# Designing a minibinder against ApaG

The target was protein ApaG from Candidatus Mesenet.

Target sequence: MSLELQYSCITNEIRVTVQPPFYVDERSTPHKDRYAWFYCIKIKNNGCLTVQLLKRYWKLIDYTGKVDEISEIGIMGEQPILRPGEVFEYISGTYLNAPSGIMQGKYEFISDNSELFEVKIPLFSLDSPYMNKRPH

Starting binder sequence: MLKYIKIKIPNLSPNKDAVIEAMKEVLEIVEEENEDLEIIQIEALYKTDEDGELVVLIIVTFRDYKD

Computed backbone of the complex, before any changes:
Amino acid sequence: MSLELQYSCITNEIRVTVQPPFYVDERSTPHKDRYAWFYCIKIKNNGCLTVQLLKRYWKLIDYTGKVDEISEIGIMGEQPILRPGEVFEYISGTYLNAPSGIMQGKYEFISDNSELFEVKIPLFSLDSPYMNKRPH
Amino acid sequence: MLKYIKIKIPNLSPNKDAVIEAMKEVLEIVEEENEDLEIIQIEALYKTDEDGELVVLIIVTFRDYKD
């Protein structure tokens, strides 16, 4: 109830917050060995400069140690510009072939003084009710 | 090769639960009609359309191993 856990970190006055992932139970498809989660991400500019998100990088590591990396220009084709105090939110969904794993990542931003910088996405876990069912 | 489906949902409540339910419905439809494609991710964000109305944009990303 009290979400003791929002995953949050701040880099160069840009705060990234990830709500605990929500496991998507009861899929209507016949493919049972896929596991899915939704999670809400909030990016807030706590700084004094206007910034623009340029790229996003994800690293996904499942329970078996399998690593997937994704690099994209923008988020869903958007390169949001954030003025001081502004927020950008989106919901993302991810699949694993394993009942648990972790995600981490980063964004690349540019400030209006032309400095490129990275903003960390806090590491967060993907947990499911089936984590202990097939541990290997 | 990645492929994309983009869906705009006008006048959806700016409620996370409503958006998540819409995403679940989109996934169900896409998976039923495209059993051979591997869905990589589904994402949603709010946008303002040309009329100033809030819409939810949902994008489903597939991996197509044919090319």

All structures and binding effects described here were computed, not measured.

## The binder's second strand and its flanks

The E31L/E43G/A44I mutant was predicted to destabilize the complex relative to the starting design, the initial baseline. Binder E31 and E43 had formed salt bridges with target R27 and R56, respectively, while binder A44 had hydrogen-bonded backbone to backbone with target I91. The mutant removed both charges and enlarged the alanine, and no reliable binding mode emerged.

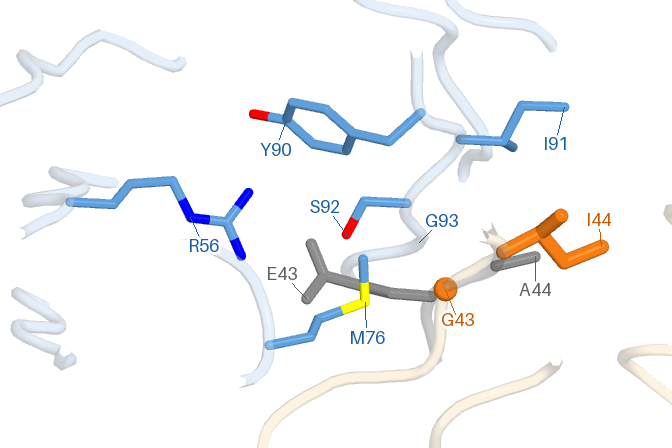
Substitutions E43G and A44I near target R56, I91 and S92, with old side chains gray, new ones orange and target residues blue. Only one of the repeated predictions is pictured each time, with dashes for its possible hydrogen bonds; the text follows the consensus of the predictions, so the two can differ.

E35K/A44L was predicted to diminish binding. This mutant also could not be placed with confidence. Binder loop residue E35 had made no steady target contact, so suspicion fell on position 44, where leucine may have crowded the paired strands.

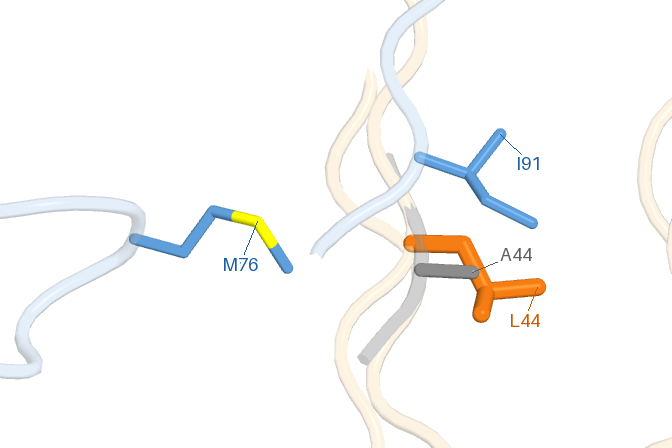
A44L beside target M76 and I91.

Q41W/A44V/L45H was predicted to destabilize the complex severely. Binder Q41 had only grazed the target, but L45 had packed against target M76 and Y90. With a bulky ring at 41, branching at 44 and a more polar residue at 45, the binding mode became uncertain, and no single substitution could be blamed.

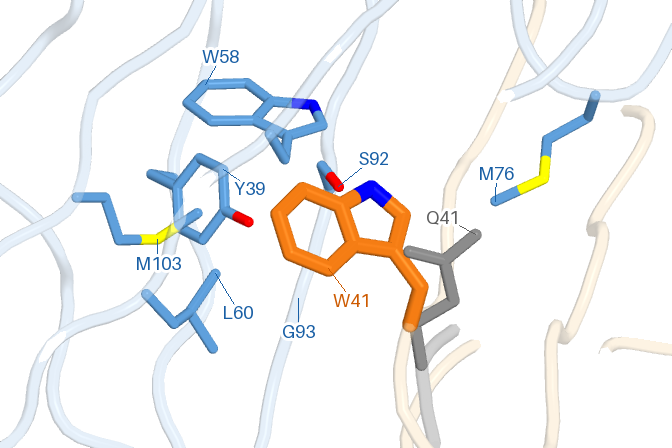
Q41W among target W58, S92 and G93.

## The helix and the neighboring strand

E31R/K47R left predicted binding about the same. On the binder's helix, R31 traded the salt bridge with target R27 for one with E26 and hydrogen-bonded to target Y95. Binder R47 kept the lysine's bridge to target E78. Having both charges nearby on the target may explain why the reversal at 31 was tolerated.

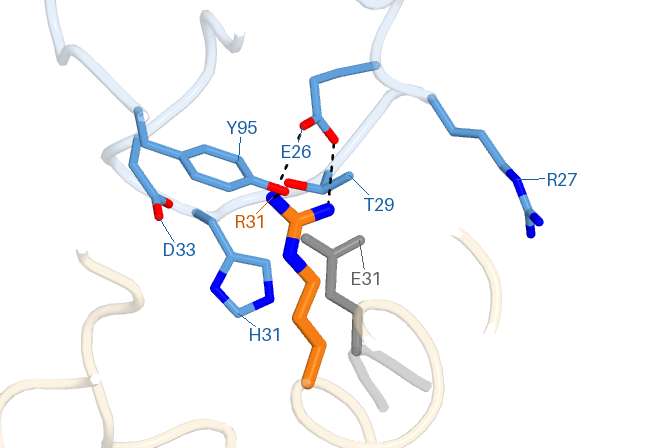
E31R near target E26, R27 and Y95.

L27F/Q41N likewise had little effect on predicted stability. Binder F27 packed on target Y95 instead of F38, and binder N41 gained a hydrogen bond to target S92. Elsewhere, binder K16 lost its packing on target C40, so gains and losses may have balanced.

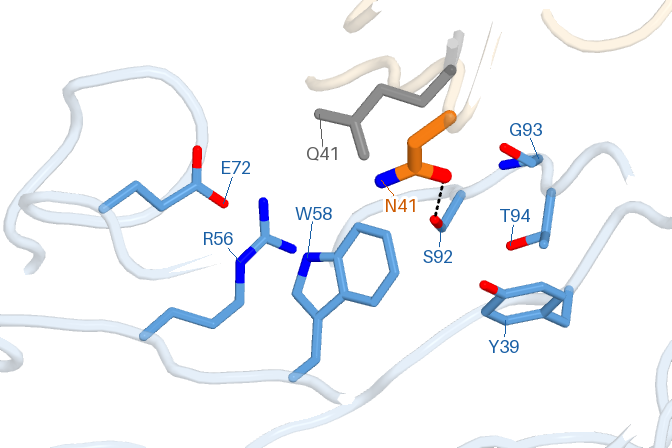
Q41N near target R56, S92 and G93.

Q41R/E43W/A44W was predicted to diminish binding sharply. It yielded no trustworthy arrangement of the chains. Three large side chains now occupied the binder's pairing strand, and the salt bridge from position 43 to target R56 was no longer possible. Crowding was a plausible cause, as in the earlier mutants that enlarged A44.

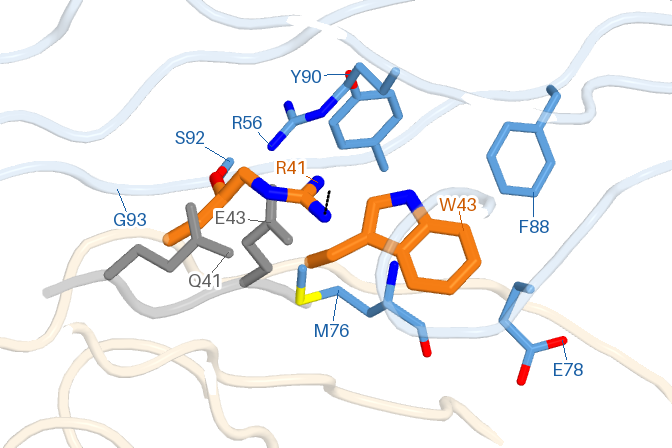
E43W and Q41R near target R56, M76 and S92.

K24I/Q41M was predicted to stabilize the complex and became the baseline. Binder K24 had packed on target F22 and F38; isoleucine kept F38 and lay against E26 and R27. Binder M41 packed on target W58 and I70, where glutamine had made little contact. Both substitutions put nonpolar side chains against hydrophobic surface, though their contributions were not separated.

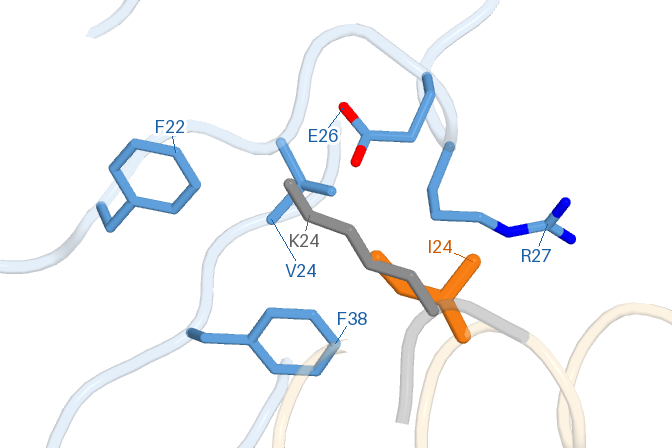
K24I among target F22, E26, R27 and F38.

## Side chains along the paired strands

I40L/I42A was predicted to destabilize the complex. Binder L40 gained packing on target I70 and a backbone hydrogen bond with Y95. Binder A42 kept the backbone bond to target G93 but lost the isoleucine's packing on F38 and G93. That lost hydrophobic contact was the likelier cost.

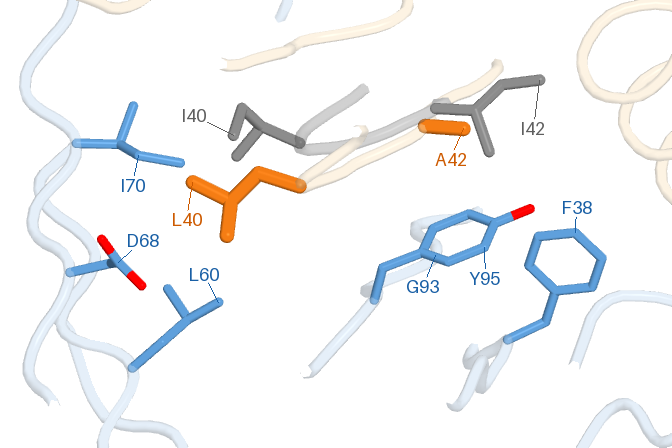
I40L and I42A near target F38, I70, G93 and Y95.

The single substitution E43D was predicted to boost binding and was carried forward. Aspartate retained the salt bridge to target R56 and the hydrogen bond to S92, while its packing shifted from M76 and S92 to I75. Binder I39 and I40 gained backbone hydrogen bonds to target R34 and T94, respectively. The shorter acid may have let the strand settle better while preserving its polar partners.

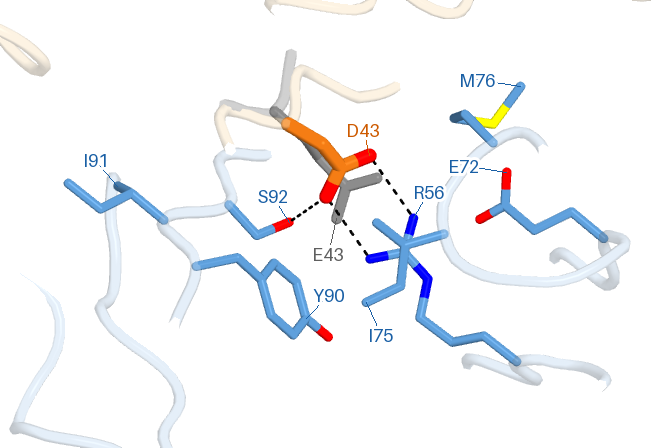
E43D near target R56, E72, I75 and S92.

E38L/I42V/L45R was predicted to stabilize the complex further, giving a new baseline. Binder L38 merely brushed target R34, and binder V42 preserved the isoleucine's contacts. Binder L45 had been packing on target I75, E78 and F88; arginine lay against M76, F88 and Y90 and formed a salt bridge with E78. A long side chain with a positive tip seemed suited to this hydrophobic patch bordered by an acid, although R45 was not tested alone.

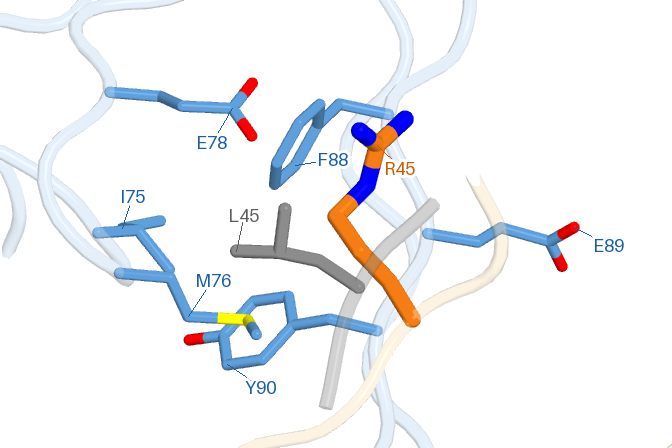
L45R beside target M76, E78, F88 and Y90.

## Around the central strand contacts

K16P/I40L/I59V made little difference to predicted binding, and the baseline stood. Binder P16 lost the lysine's packing on target C40. Binder L40 lost contact with target I70 but kept the backbone bond to T94, while binder V59 still packed on target M76. The lost contacts appeared dispensable in this combination.

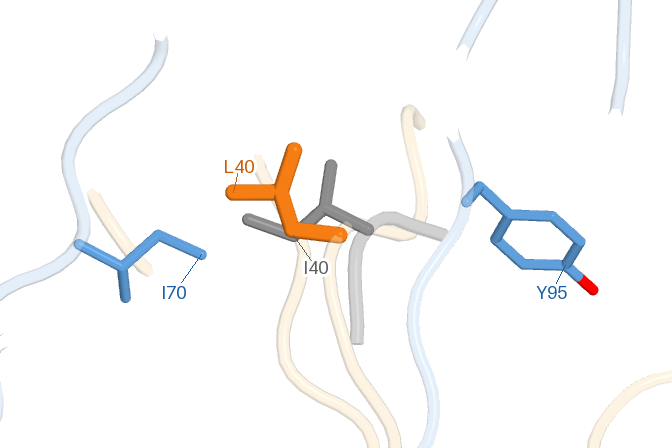
I40L near target I70 and Y95.

With L27A, predicted stability was essentially unchanged. The binder's leucine had packed on target R27 and F38, whereas alanine only skimmed Y95. New contacts elsewhere, including binder M23 against target S92, may have compensated.

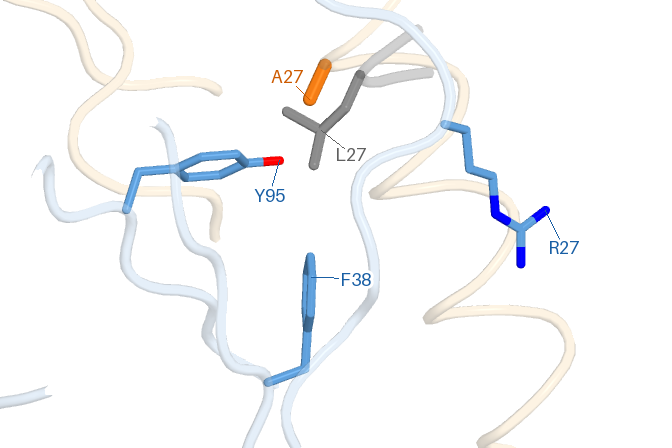
L27A near target R27, F38 and Y95.

K16P/A44G was predicted to diminish binding. Binder P16 again lost target C40, while binder G44 retained the backbone bond to target I91. Glycine makes a strand more flexible, which might have mattered because K16P had been tolerated earlier, but the contacts did not settle the cause.

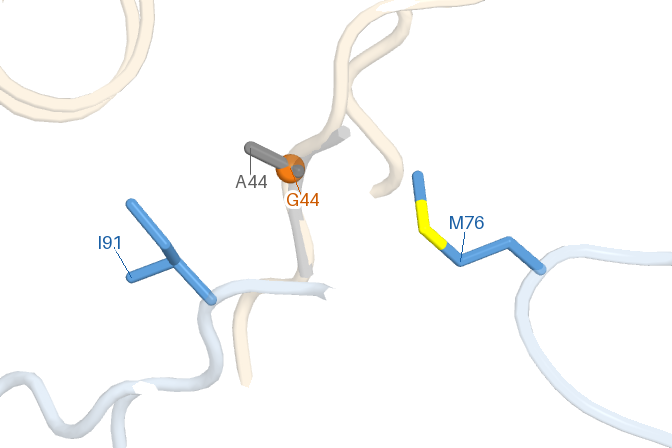
A44G beside target M76 and I91.

L38K/R45E was predicted to destabilize the complex. Binder K38, like the leucine, scarcely reached the target. Binder E45 still packed on target M76 and F88, but lost Y90 and placed a negative charge beside E78. Turning a salt bridge into a repulsion was the most plausible explanation.

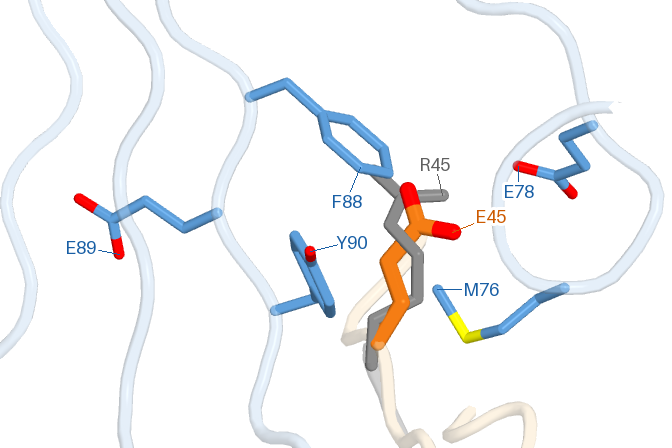
R45E near target M76, E78, F88 and Y90.

## The first strand and the pairing edge

Y4H was predicted to be neutral for binding. On the binder's first strand, both tyrosine and histidine made only glancing contact with target E72. Binder R63 lost its salt bridge to target D68 without evident cost.

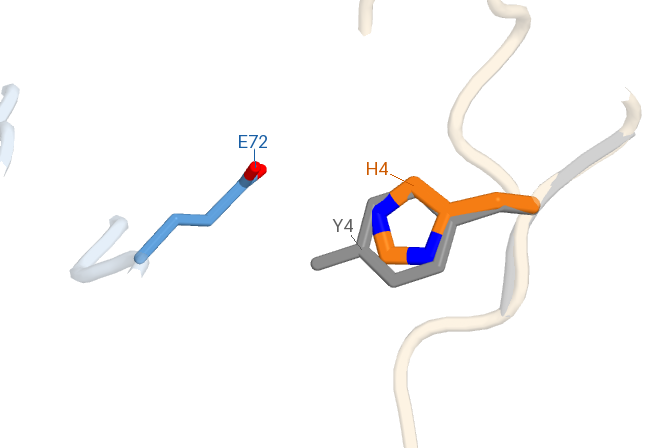
Y4H beside target E72.

Y4H/I40L/A44G also left predicted stability about level. Binder H4 now hydrogen-bonded to target E72, binder L40 lost its packing on target I70, and binder G44 kept the backbone bond to target I91. Glycine at 44 was therefore tolerated here, so its earlier result probably depended on the accompanying substitutions.

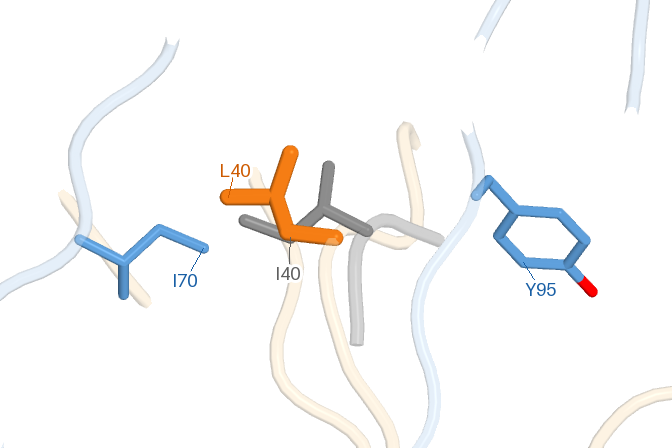
I40L near target I70 and Y95.

## The complete interface

The best design carried K24I/E38L/Q41M/I42V/E43D/L45R. It was predicted to boost binding greatly over the starting design, with a confidently modelled interface.

Final binder sequence: MLKYIKIKIPNLSPNKDAVIEAMIEVLEIVEEENEDLLIIMVDARYKTDEDGELVVLIIVTFRDYKD

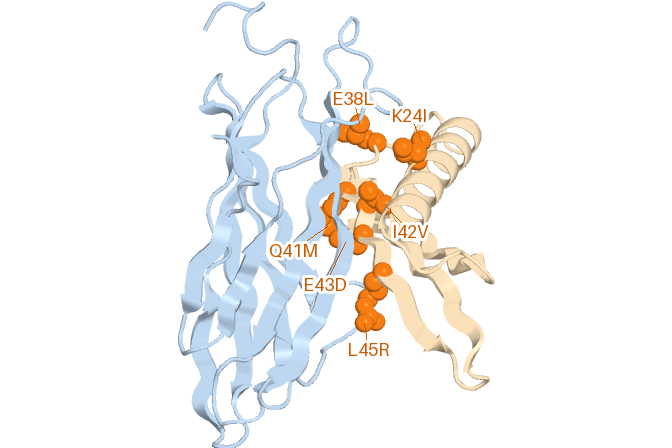
The final complex, with the target pale blue, the binder pale orange and side chains that differ from the start as orange spheres.

The predictions favored a binder strand paired with target I91 and G93 through the backbones of residues 44 and 42. Binder position 44 was best kept as alanine: every mutant with a larger residue there lost its defined binding mode, though each carried other substitutions, and glycine gave mixed results. Position 42 suited valine or isoleucine against target F38, and position 41 suited methionine near target I70. On the binder's helix, I20, M23 and I24 also covered target F38, while position 27 tolerated both smaller and larger residues.

Among charged residues, the predictions favored aspartate at binder position 43, facing target R56 and S92, and arginine at 45, reaching target E78 alongside binder K47. Binder positions 4 and 31 appeared more permissive. The features to avoid, judging from the combinations modelled, were bulk at 44, loss of the acid at 43, truncation to alanine at 42 and a negative charge at 45.